The surface this antibody covers on D-dopachrome decarboxylase from Neoheterodontei is a helix, the loop that follows it, and a neighbouring patch near the start of the chain. It mixes exposed hydrophobic side chains with charges of both signs.

The target: MPLCFIYTNLKSECFGEDFEENFISCLADTLSKPKDRITVILNAGSRMTYAGEKQDGVLCQIHSIGVFDQERNPDYFHKLCSWLSAETKLEPSRITLQFIDLPAHMVKKGL

The starting antibody Fv: VH: QVQLQQPGAELVKPGASVKLSCKASGYDYDFIFINWVKQRPGQGLEWIGNIIGGPDYINYNEKFKRKATLTVDTSSSTAYMQLSSLTSDDSAVYYCVREFFSYGEGDYWGQGTLVTVSA VL: DIVMTQAAPSVSVTPGESVSISCRSSKSLEMSVGGYRLYWFLQRPGQSPQLLIYRASNRASGVPDRFSGSGSGTAFTLRISRVEAEDVGVYYCLQDFGRVDTFGAGTKLELK

The two are predicted to dock like this:
């Protein structure tokens, strides 16, 4: 069950109403996961520094079970960074992706 | 320093296609960000579309969606725009321009390719 | 699509004097607090366009400080002080707030 948290100082108005749905589609294709298993949370308008400076930036953290490893991650970074850069009109150096591998016993959807 | 190189001119016949090239050098990114802009003689600038990193992300101005096809070859750092079903309305200068929307960097426009559509 | 309006198709100015060029957008261009997705370009006769101002108020590298940008929301101004002959050309505003970028129609600067 991938959980994606996006933190940015960009205003929510920079993101279309369909941003989360479109990013879920991108994530589903990239991670080979069903769309209905993916959650995207957009935290826009944050006060933040990026790379130690007051500048525009995006931090995208993705938590998932069993999809991240040294061989697959470079392709994920390329596809997701390109997509986010295009959507935010920020150069790739303003996009940070963090992948967090989860053991299956650490994640549960409520009953 | 980023530089974008375009051929100076293309002469083409109505109904044909042309593939315009834009070779980038001096990029310090793994990705290519190229915008394409049309300018008819004596007219203003029209944004055609952009391509980022390859076929994974392409945006078109709706006006050009059926006219232009954007591609990139990252191994040669070259962006392409194919114009199809050419008419006299397609006679213009076509510029490529990098992602000049980054912080602290200037833009780089290619010198433009003059496309002339004549029988 | 966001419509960009440059109401004046041309302006005339005496060399050494100052001039302002206006651009309005149909939608707010604010991307972050105090940050705007608005750009100014100069196209000199026979040349490619050149970036002057990015993010509404920041001068691009190598642009003289007599060029300044200001404005917020939907209304933006390019000011050129101590106008020189090399400043002759057409000035365009551009927005990149949405997925579709749009240019203003341009404002031609002429010397008297």
């Amino acid at each position: 069950m991938p959980l994606c948290f996006i933190y940015t100082n960009l205003k929510s108005e920079c993101f279309g109403e369909d941003f989360e749905e479109n990013f879920i589609s991108c994530l589903a294709d990239t991670l080979s996961k069903p769309k209905d298993r993916i959650t995207v949370i957009l935290n826009a308008g944050s006060r933040m520094t990026y790379a130690g400076e007051k500048q525009d930036g995006v931090l995208c953290q993705i938590h998932s079970i069993g999809v991240f490893d040294q061989e697959r991650n470079p392709d994920y970074f390329h596809k997701l960074c390109s997509w986010l850069s295009a959507e935010t009109k920020l150069e790739p150096s303003r996009i940070t992706l963090q992948f967090i591998d989860l053991p299956a016993h650490m994640v549960k959807k409520g009953l | 320093q980023v530089q974008l190189q375009q051929p100076g001119a293309e002469l083409v016949k109505p109904g044909a296609s042309v593939k315009l090239s834009c070779k980038a050098s001096g990029y310090d990114y793994d990705f290519i960000f190229i915008n394409w802009v049309k300018q008819r003689p004596g007219q203003g600038l029209e944004w055609i579309g952009n391509i980022i990193g390859g076929p994974d992300y392409i945006n078109y101005n709706e006006k050009f969606k059926r006219k232009a096809t954007l591609t990139v070859d990252t191994s040669s750092s070259t962006a392409y725009m194919q114009l199809s079903s050419l008419t006299s309305d397609d006679s213009a200068v076509y510029y490529c321009v990098r992602e000049f929307f980054s912080y602290g960097e200037g833009d780089y426009w290619g010198q433009g390719t003059l496309v002339t559509v004549s029988a | 699509d966001i419509v960009m309006t440059q109401a004046a198709p041309s302006v005339s100015v005496t060399p050494g004097e100052s001039v302002s060029i206006s651009c309005r957008s149909s939608k707010s261009l604010e991307m972050s607090v105090g940050g705007y997705r608005l750009y100014w370009f100069l196209q000199r006769p026979g040349q490619s366009p050149q970036l002057l101002i990015y993010r509404a108020s920041n001068r691009a590298s190598g642009v003289p400080d007599r060029f300044s940008g200001s404005g917020s929301g939907t209304a933006f101004t390019l000011r050129i002080s101590r106008v020189e002959a090399e400043d002759v050309g057409v000035y365009y505003c551009l927005q990149d707030f949405g997925r579709v970028d749009t240019f203003g129609a341009g404002t031609k600067l002429e010397l008297k």

We number residues sequentially along each chain. The heavy chain lies along the target helix around His78 to Glu87, while the light chain reaches target Lys11, Asp56 and Lys89. All structures and outcomes here are computed, so experiments could tell a different story. Each trial is compared with the baseline, the best design so far.

## Trial 1

We begin with heavy-chain Asn50→Ile + light-chain Arg55→Ile, and the modelled interaction gets much weaker. Asn50 only grazes target Lys89, but Arg55 forms a salt bridge with target Asp56, which isoleucine cannot do. Hydrophobic groups may suit these charged neighbours poorly, though the variant has no reliable placement to inspect.

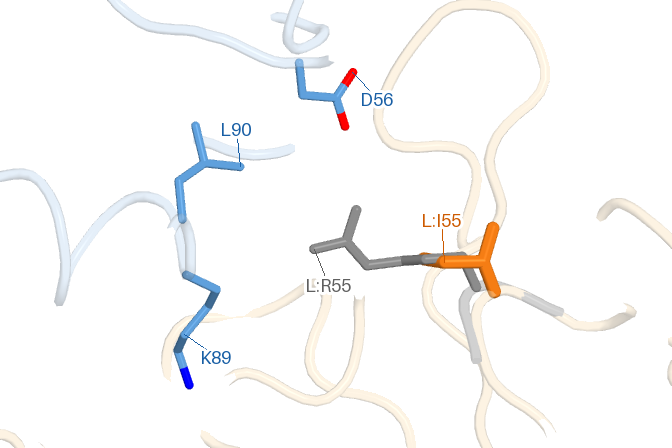
Light-chain Arg55→Ile near target Asp56, Lys89 and Leu90, with the old side chain gray, the new one orange and the target's residues blue. Each close-up shows one of several predicted models, with close polar atoms joined by dashes; the text counts only contacts that most of the models share.

## Trial 2

Heavy-chain Tyr29→Phe + light-chain Met31→Pro + light-chain Gly35→Ser also leaves the modelled interaction far weaker, with the binding position uncertain. Of the original residues, only Met31 steadily engages the target, resting against Leu10 and making a backbone-to-backbone hydrogen bond with Lys11. Proline has no amide hydrogen and restricts the backbone, so it may disrupt that pairing.

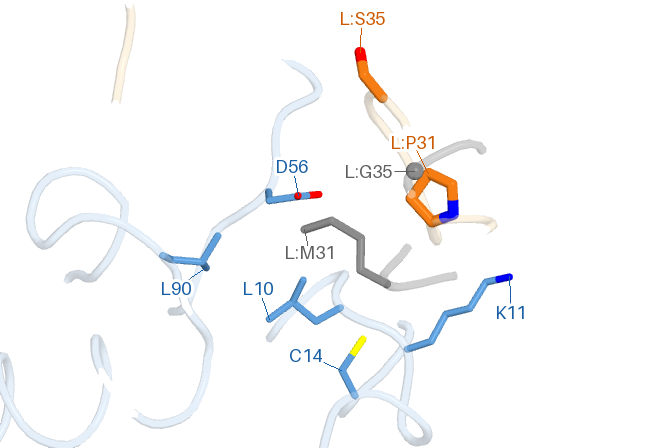
Light-chain Met31→Pro + Gly35→Ser, with target Leu10, Lys11 and Cys14.

## Trial 3

With heavy-chain Phe31→Ser + light-chain Glu30→Trp + light-chain Met31→Ile, the modelled interaction is about unchanged. Serine trades hydrophobic contact for hydrogen bonds to target His78 and Ser82. Tryptophan stays against target Lys11 but gives up the salt bridge, while isoleucine keeps the backbone bond and adds target Cys14. Gains and losses may cancel, and we keep the starting design.

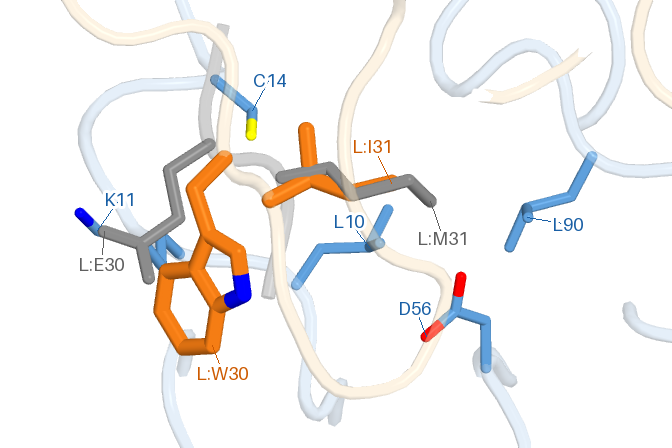
Light-chain Met31→Ile + Glu30→Trp beside target Leu10, Lys11 and Cys14.

## Trial 4

Next comes heavy-chain Gly54→Ala + Tyr103→Asn, and the modelled interaction gets stronger. Tyr103 reaches target Asp56 and Arg94; the smaller asparagine instead settles against target Glu91, hydrogen bonding through its own backbone. Ala54 brushes target Lys79, and heavy-chain Phe33 gains contact with target Ala86. We cannot divide the credit, and both edits enter the baseline.

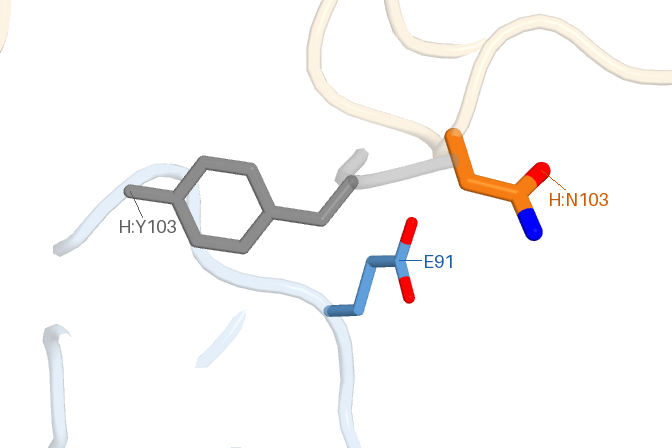
Heavy-chain Tyr103→Asn beside target Glu91, with the old binder laid onto the new pose.

## Trial 5

Heavy-chain Phe101→Leu + light-chain Met31→Ala strengthens the modelled interaction. Phe101 lies against target Lys89, Leu90 and Glu91, whereas leucine makes no lasting contact. Ala31 preserves the backbone bond to target Lys11. Elsewhere, heavy-chain Tyr29 gains target Pro92 and heavy-chain Phe33 gains target Lys89. Less bulk may let the loops settle, but the contacts give no clear explanation. We carry both edits forward.

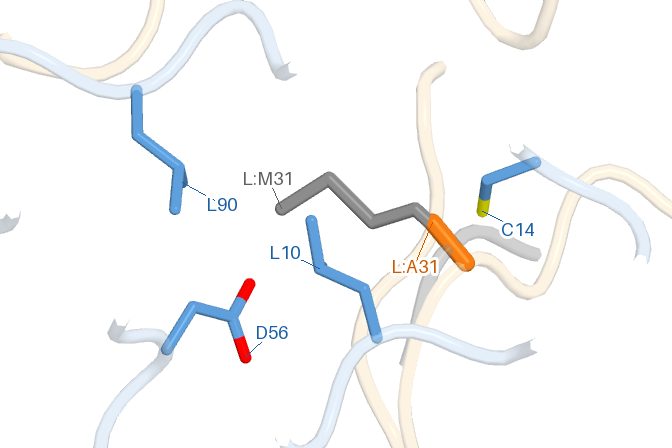
Light-chain Met31→Ala, with target Leu10, Cys14, Asp56 and Leu90.

## Trial 6

For heavy-chain Phe31→Leu + light-chain Gly98→Gln, the modelled interaction holds roughly level. Leucine keeps target Ser82 but loses Pro92. Glutamine reaches where glycine cannot, touching target Cys14 and hydrogen bonding to the backbone of Glu13. The salt bridge from light-chain Arg55 to target Asp56 disappears, suggesting it is not indispensable. The baseline stays.

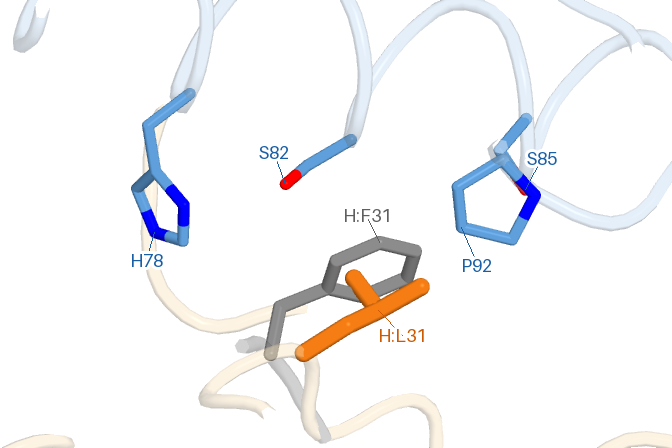
Heavy-chain Phe31→Leu among target His78, Ser82, Ser85 and Pro92.

## Trial 7

Now take heavy-chain Asp56→Lys + Tyr57→Asn: the modelled interaction weakens. Heavy-chain position 56 has no stable target contact with either charge. Tyr57, however, lays its ring across target Trp83, Ala86 and Glu87, and hydrogen bonds to Glu87. Asparagine retains only the hydrogen bond, so the missing ring is a plausible cause. The light-chain Arg55 salt bridge also goes.

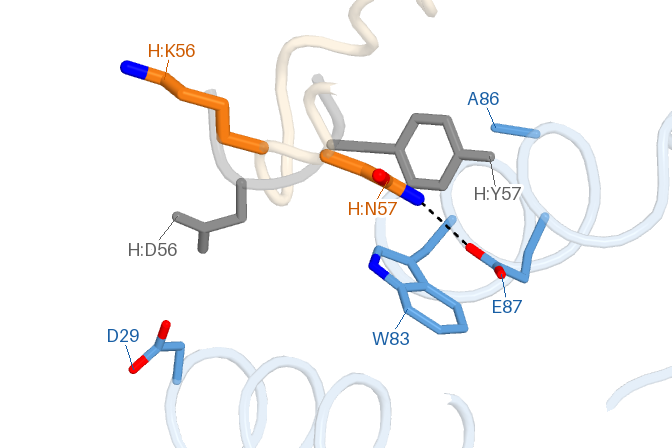
Heavy-chain Tyr57→Asn + Asp56→Lys, with target Asp29, Trp83, Ala86 and Glu87.

## Trial 8

Heavy-chain Ile52→Val + light-chain Asp96→Thr makes little difference to the modelled interaction. Valine, one carbon smaller, still covers target Ser82 and Ala86, and threonine skims target Lys89 as aspartate does. Heavy-chain Glu99 gains a salt bridge to that lysine, while light-chain Arg55 loses its own to target Asp56. Neither edit is kept.

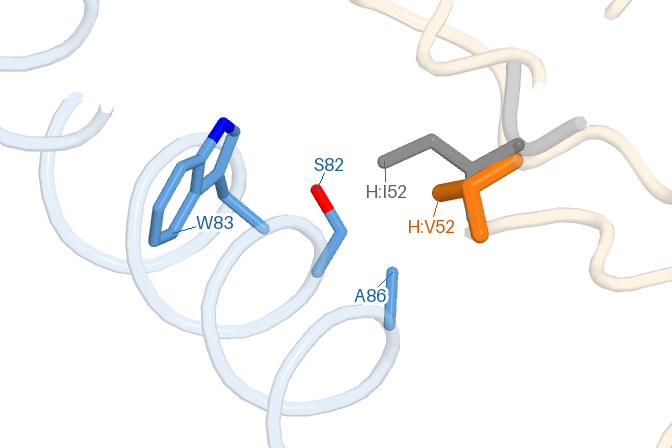
Heavy-chain Ile52→Val against target Ser82, Trp83 and Ala86.

## Trial 9

After heavy-chain Tyr29→Phe + Asp30→Thr + Asp107→Ser, the modelled interaction is weaker. Tyr29 touches target Pro92 and Asp30 hydrogen bonds to target His78; neither replacement keeps a regular contact. Position 107 stays clear of the target throughout. Losing this hold on the helix and its following loop probably contributes.

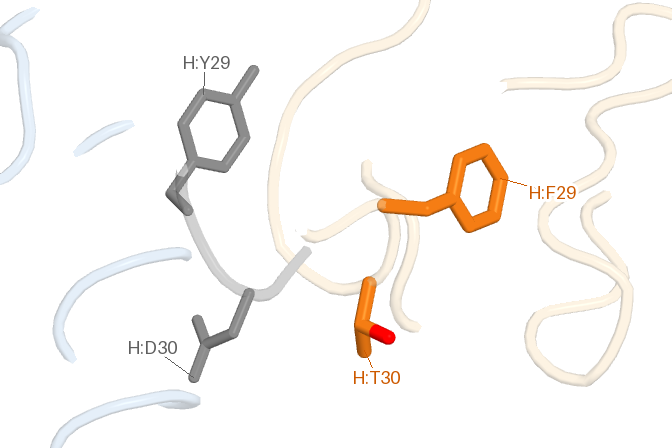
Heavy-chain Asp30→Thr + Tyr29→Phe, with the old binder laid onto the new pose and no target residue close enough to draw.

## Trial 10

Heavy-chain Tyr29→Phe + Asn103→Asp weakens the modelled interaction sharply. Position 29 again loses target Pro92. Asn103 hydrogen bonds to target Glu91, whereas aspartate puts a negative charge beside that carboxylate. It does gain a salt bridge to target Arg94, but the repulsion may outweigh it. We see how a charge must suit all its neighbours.

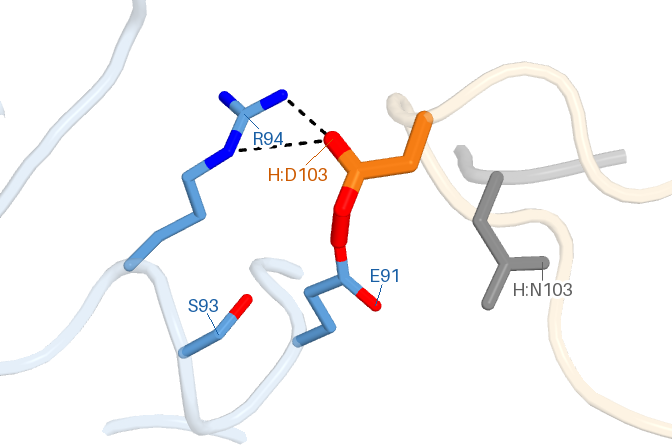
Heavy-chain Asn103→Asp near target Glu91, Ser93 and Arg94.

## Trial 11

We pair heavy-chain Tyr57→Asn + light-chain Phe97→His, and get a much weaker modelled interaction. Asparagine again keeps the bond to target Glu87 and loses the ring's contacts. Histidine touches target Glu13 and Cys14 just as phenylalanine does. Its greater polarity may add to the cost, though the contacts do not show why this drop is so large.

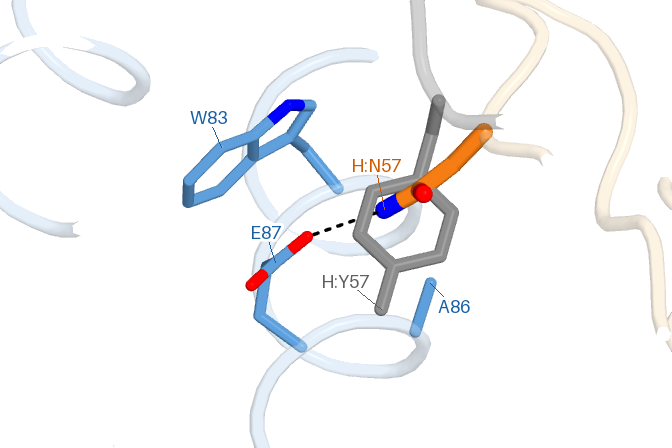
Heavy-chain Tyr57→Asn facing target Trp83, Ala86 and Glu87.

## Trial 12

With heavy-chain Phe33→Gly + Phe100→Ala + Ser102→Asp, the modelled interaction gets weaker. Phe33 covers target Ala86 and Lys89, while glycine only brushes Ala86. Phe100 spans target Leu90, Glu91 and Pro92, and alanine loses them all. Asp102 contacts target Leu90 and pairs with Arg94, going beyond serine's glancing touch, but apparently cannot make up for the missing rings.

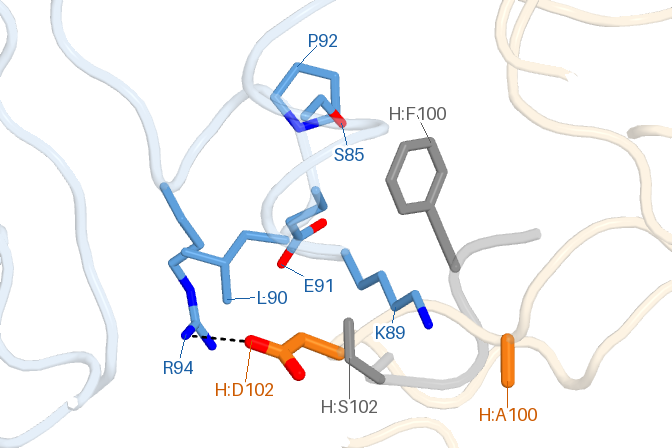
Heavy-chain Ser102→Asp + Phe100→Ala along target Leu90, Glu91, Pro92 and Arg94.

## Trial 13

Heavy-chain Tyr57→Ser + Phe100→Asp produces a far weaker modelled interaction. Serine still hydrogen bonds to target Glu87 but leaves Trp83 and Ala86. Aspartate loses Phe100's hold on target Leu90 through Pro92, and its charge is probably unwelcome near Glu91. Again, the polar bond at position 57 seems a poor substitute for aromatic surface.

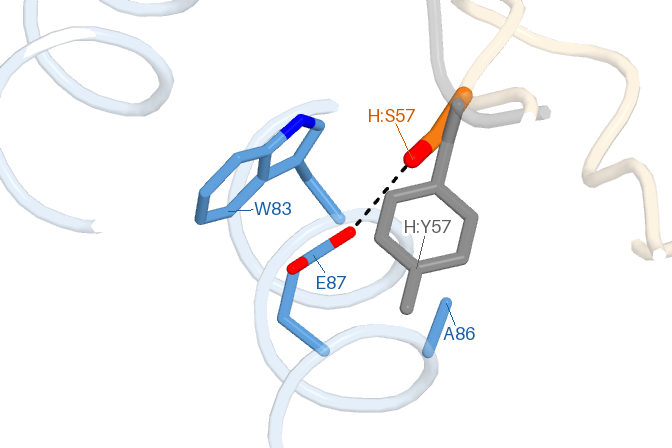
Heavy-chain Tyr57→Ser, with target Trp83, Ala86 and Glu87.

## Trial 14

For heavy-chain Phe31→Lys + Phe100→Ser, the modelled interaction comes out weaker. Lysine only skims target Ser82 and Pro92, where Phe31 sits closely, and Ser100 makes no persistent contact. Heavy-chain Tyr29 also leaves target Pro92. Since other replacements of Phe31 appear in trials with no net change, losing Phe100 is the likelier cause.

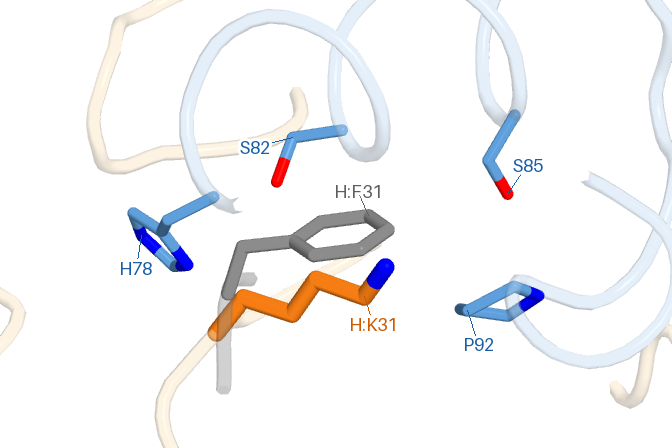
Heavy-chain Phe31→Lys near target His78, Ser82, Ser85 and Pro92.

## Trial 15

Heavy-chain Ile52→Val + heavy-chain Pro55→Val + light-chain Gly98→Gln makes the modelled interaction stronger. Val55 nestles against target Lys79 and Trp83, where proline has no steady contact, while Val52 loosens its touch on target Ser82 and Ala86. Gln98 contacts target Cys14 and hydrogen bonds to the Glu13 backbone and, through its own backbone, to Lys89. Val52 and Gln98 each appear earlier without a net gain, which points toward Val55 without isolating it. All three are kept.

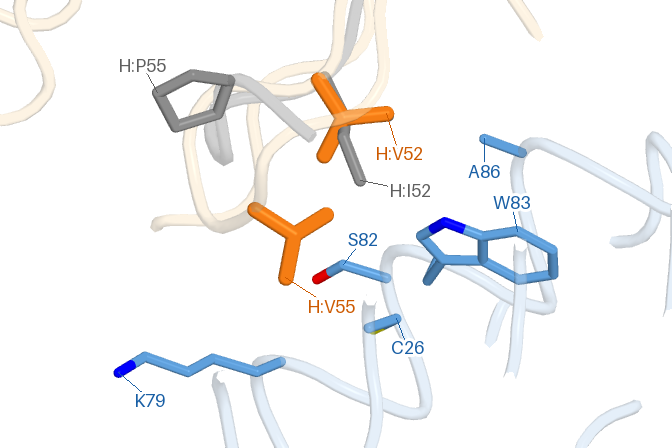
Heavy-chain Pro55→Val + Ile52→Val near target Lys79, Ser82, Trp83 and Ala86, with the old binder laid onto the new pose.

## The design and its target

That baseline is our best design, with a confidently placed interface and a modelled interaction far stronger than at the start. It carries heavy-chain Ile52→Val + Gly54→Ala + Pro55→Val + Phe101→Leu + Tyr103→Asn, and light-chain Met31→Ala + Gly98→Gln.

Its sequence: VH: QVQLQQPGAELVKPGASVKLSCKASGYDYDFIFINWVKQRPGQGLEWIGNIVGAVDYINYNEKFKRKATLTVDTSSSTAYMQLSSLTSDDSAVYYCVREFLSNGEGDYWGQGTLVTVSA VL: DIVMTQAAPSVSVTPGESVSISCRSSKSLEASVGGYRLYWFLQRPGQSPQLLIYRASNRASGVPDRFSGSGSGTAFTLRISRVEAEDVGVYYCLQDFQRVDTFGAGTKLELK

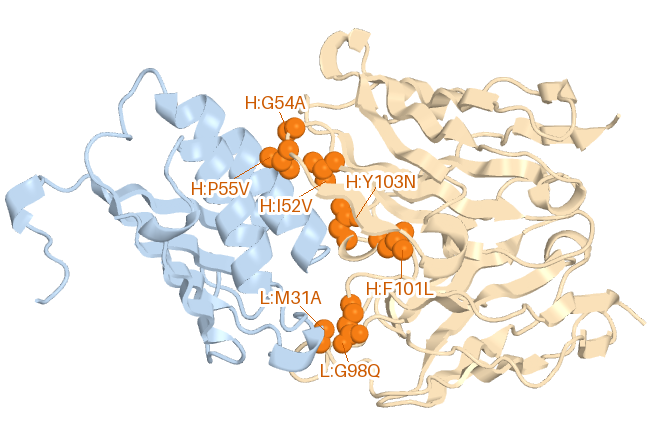
The whole final complex, with the target pale blue, the binder pale orange and side chains that differ from the start as orange spheres.

Because edits always come in groups, our lessons are inferences. The predictions favor aromatic cover from the heavy chain: Tyr57 over target Trp83, Ala86 and Glu87, and Phe100 over target Leu90 through Pro92. Every trial that replaces either weakens the modelled interaction, as does every trial containing heavy-chain Tyr29→Phe. They also favor small hydrophobic residues at heavy-chain 54 and 55 along the helix, heavy-chain Asp30 at target His78, and a neutral amide at heavy-chain 103 beside target Glu91.

On the light chain, the favored design pairs the backbone of position 31 with target Lys11, where a small side chain suffices, and sets Phe97 and Gln98 against target Glu13 and Cys14. Light-chain Glu30, Arg99 and Asp101 supply opposite charges for target Lys11, Glu87 and Lys89, respectively. The predictions argue against proline at light-chain 31, an acid close to target Glu91, and trading the key aromatic rings for small or polar side chains, even when a hydrogen bond survives.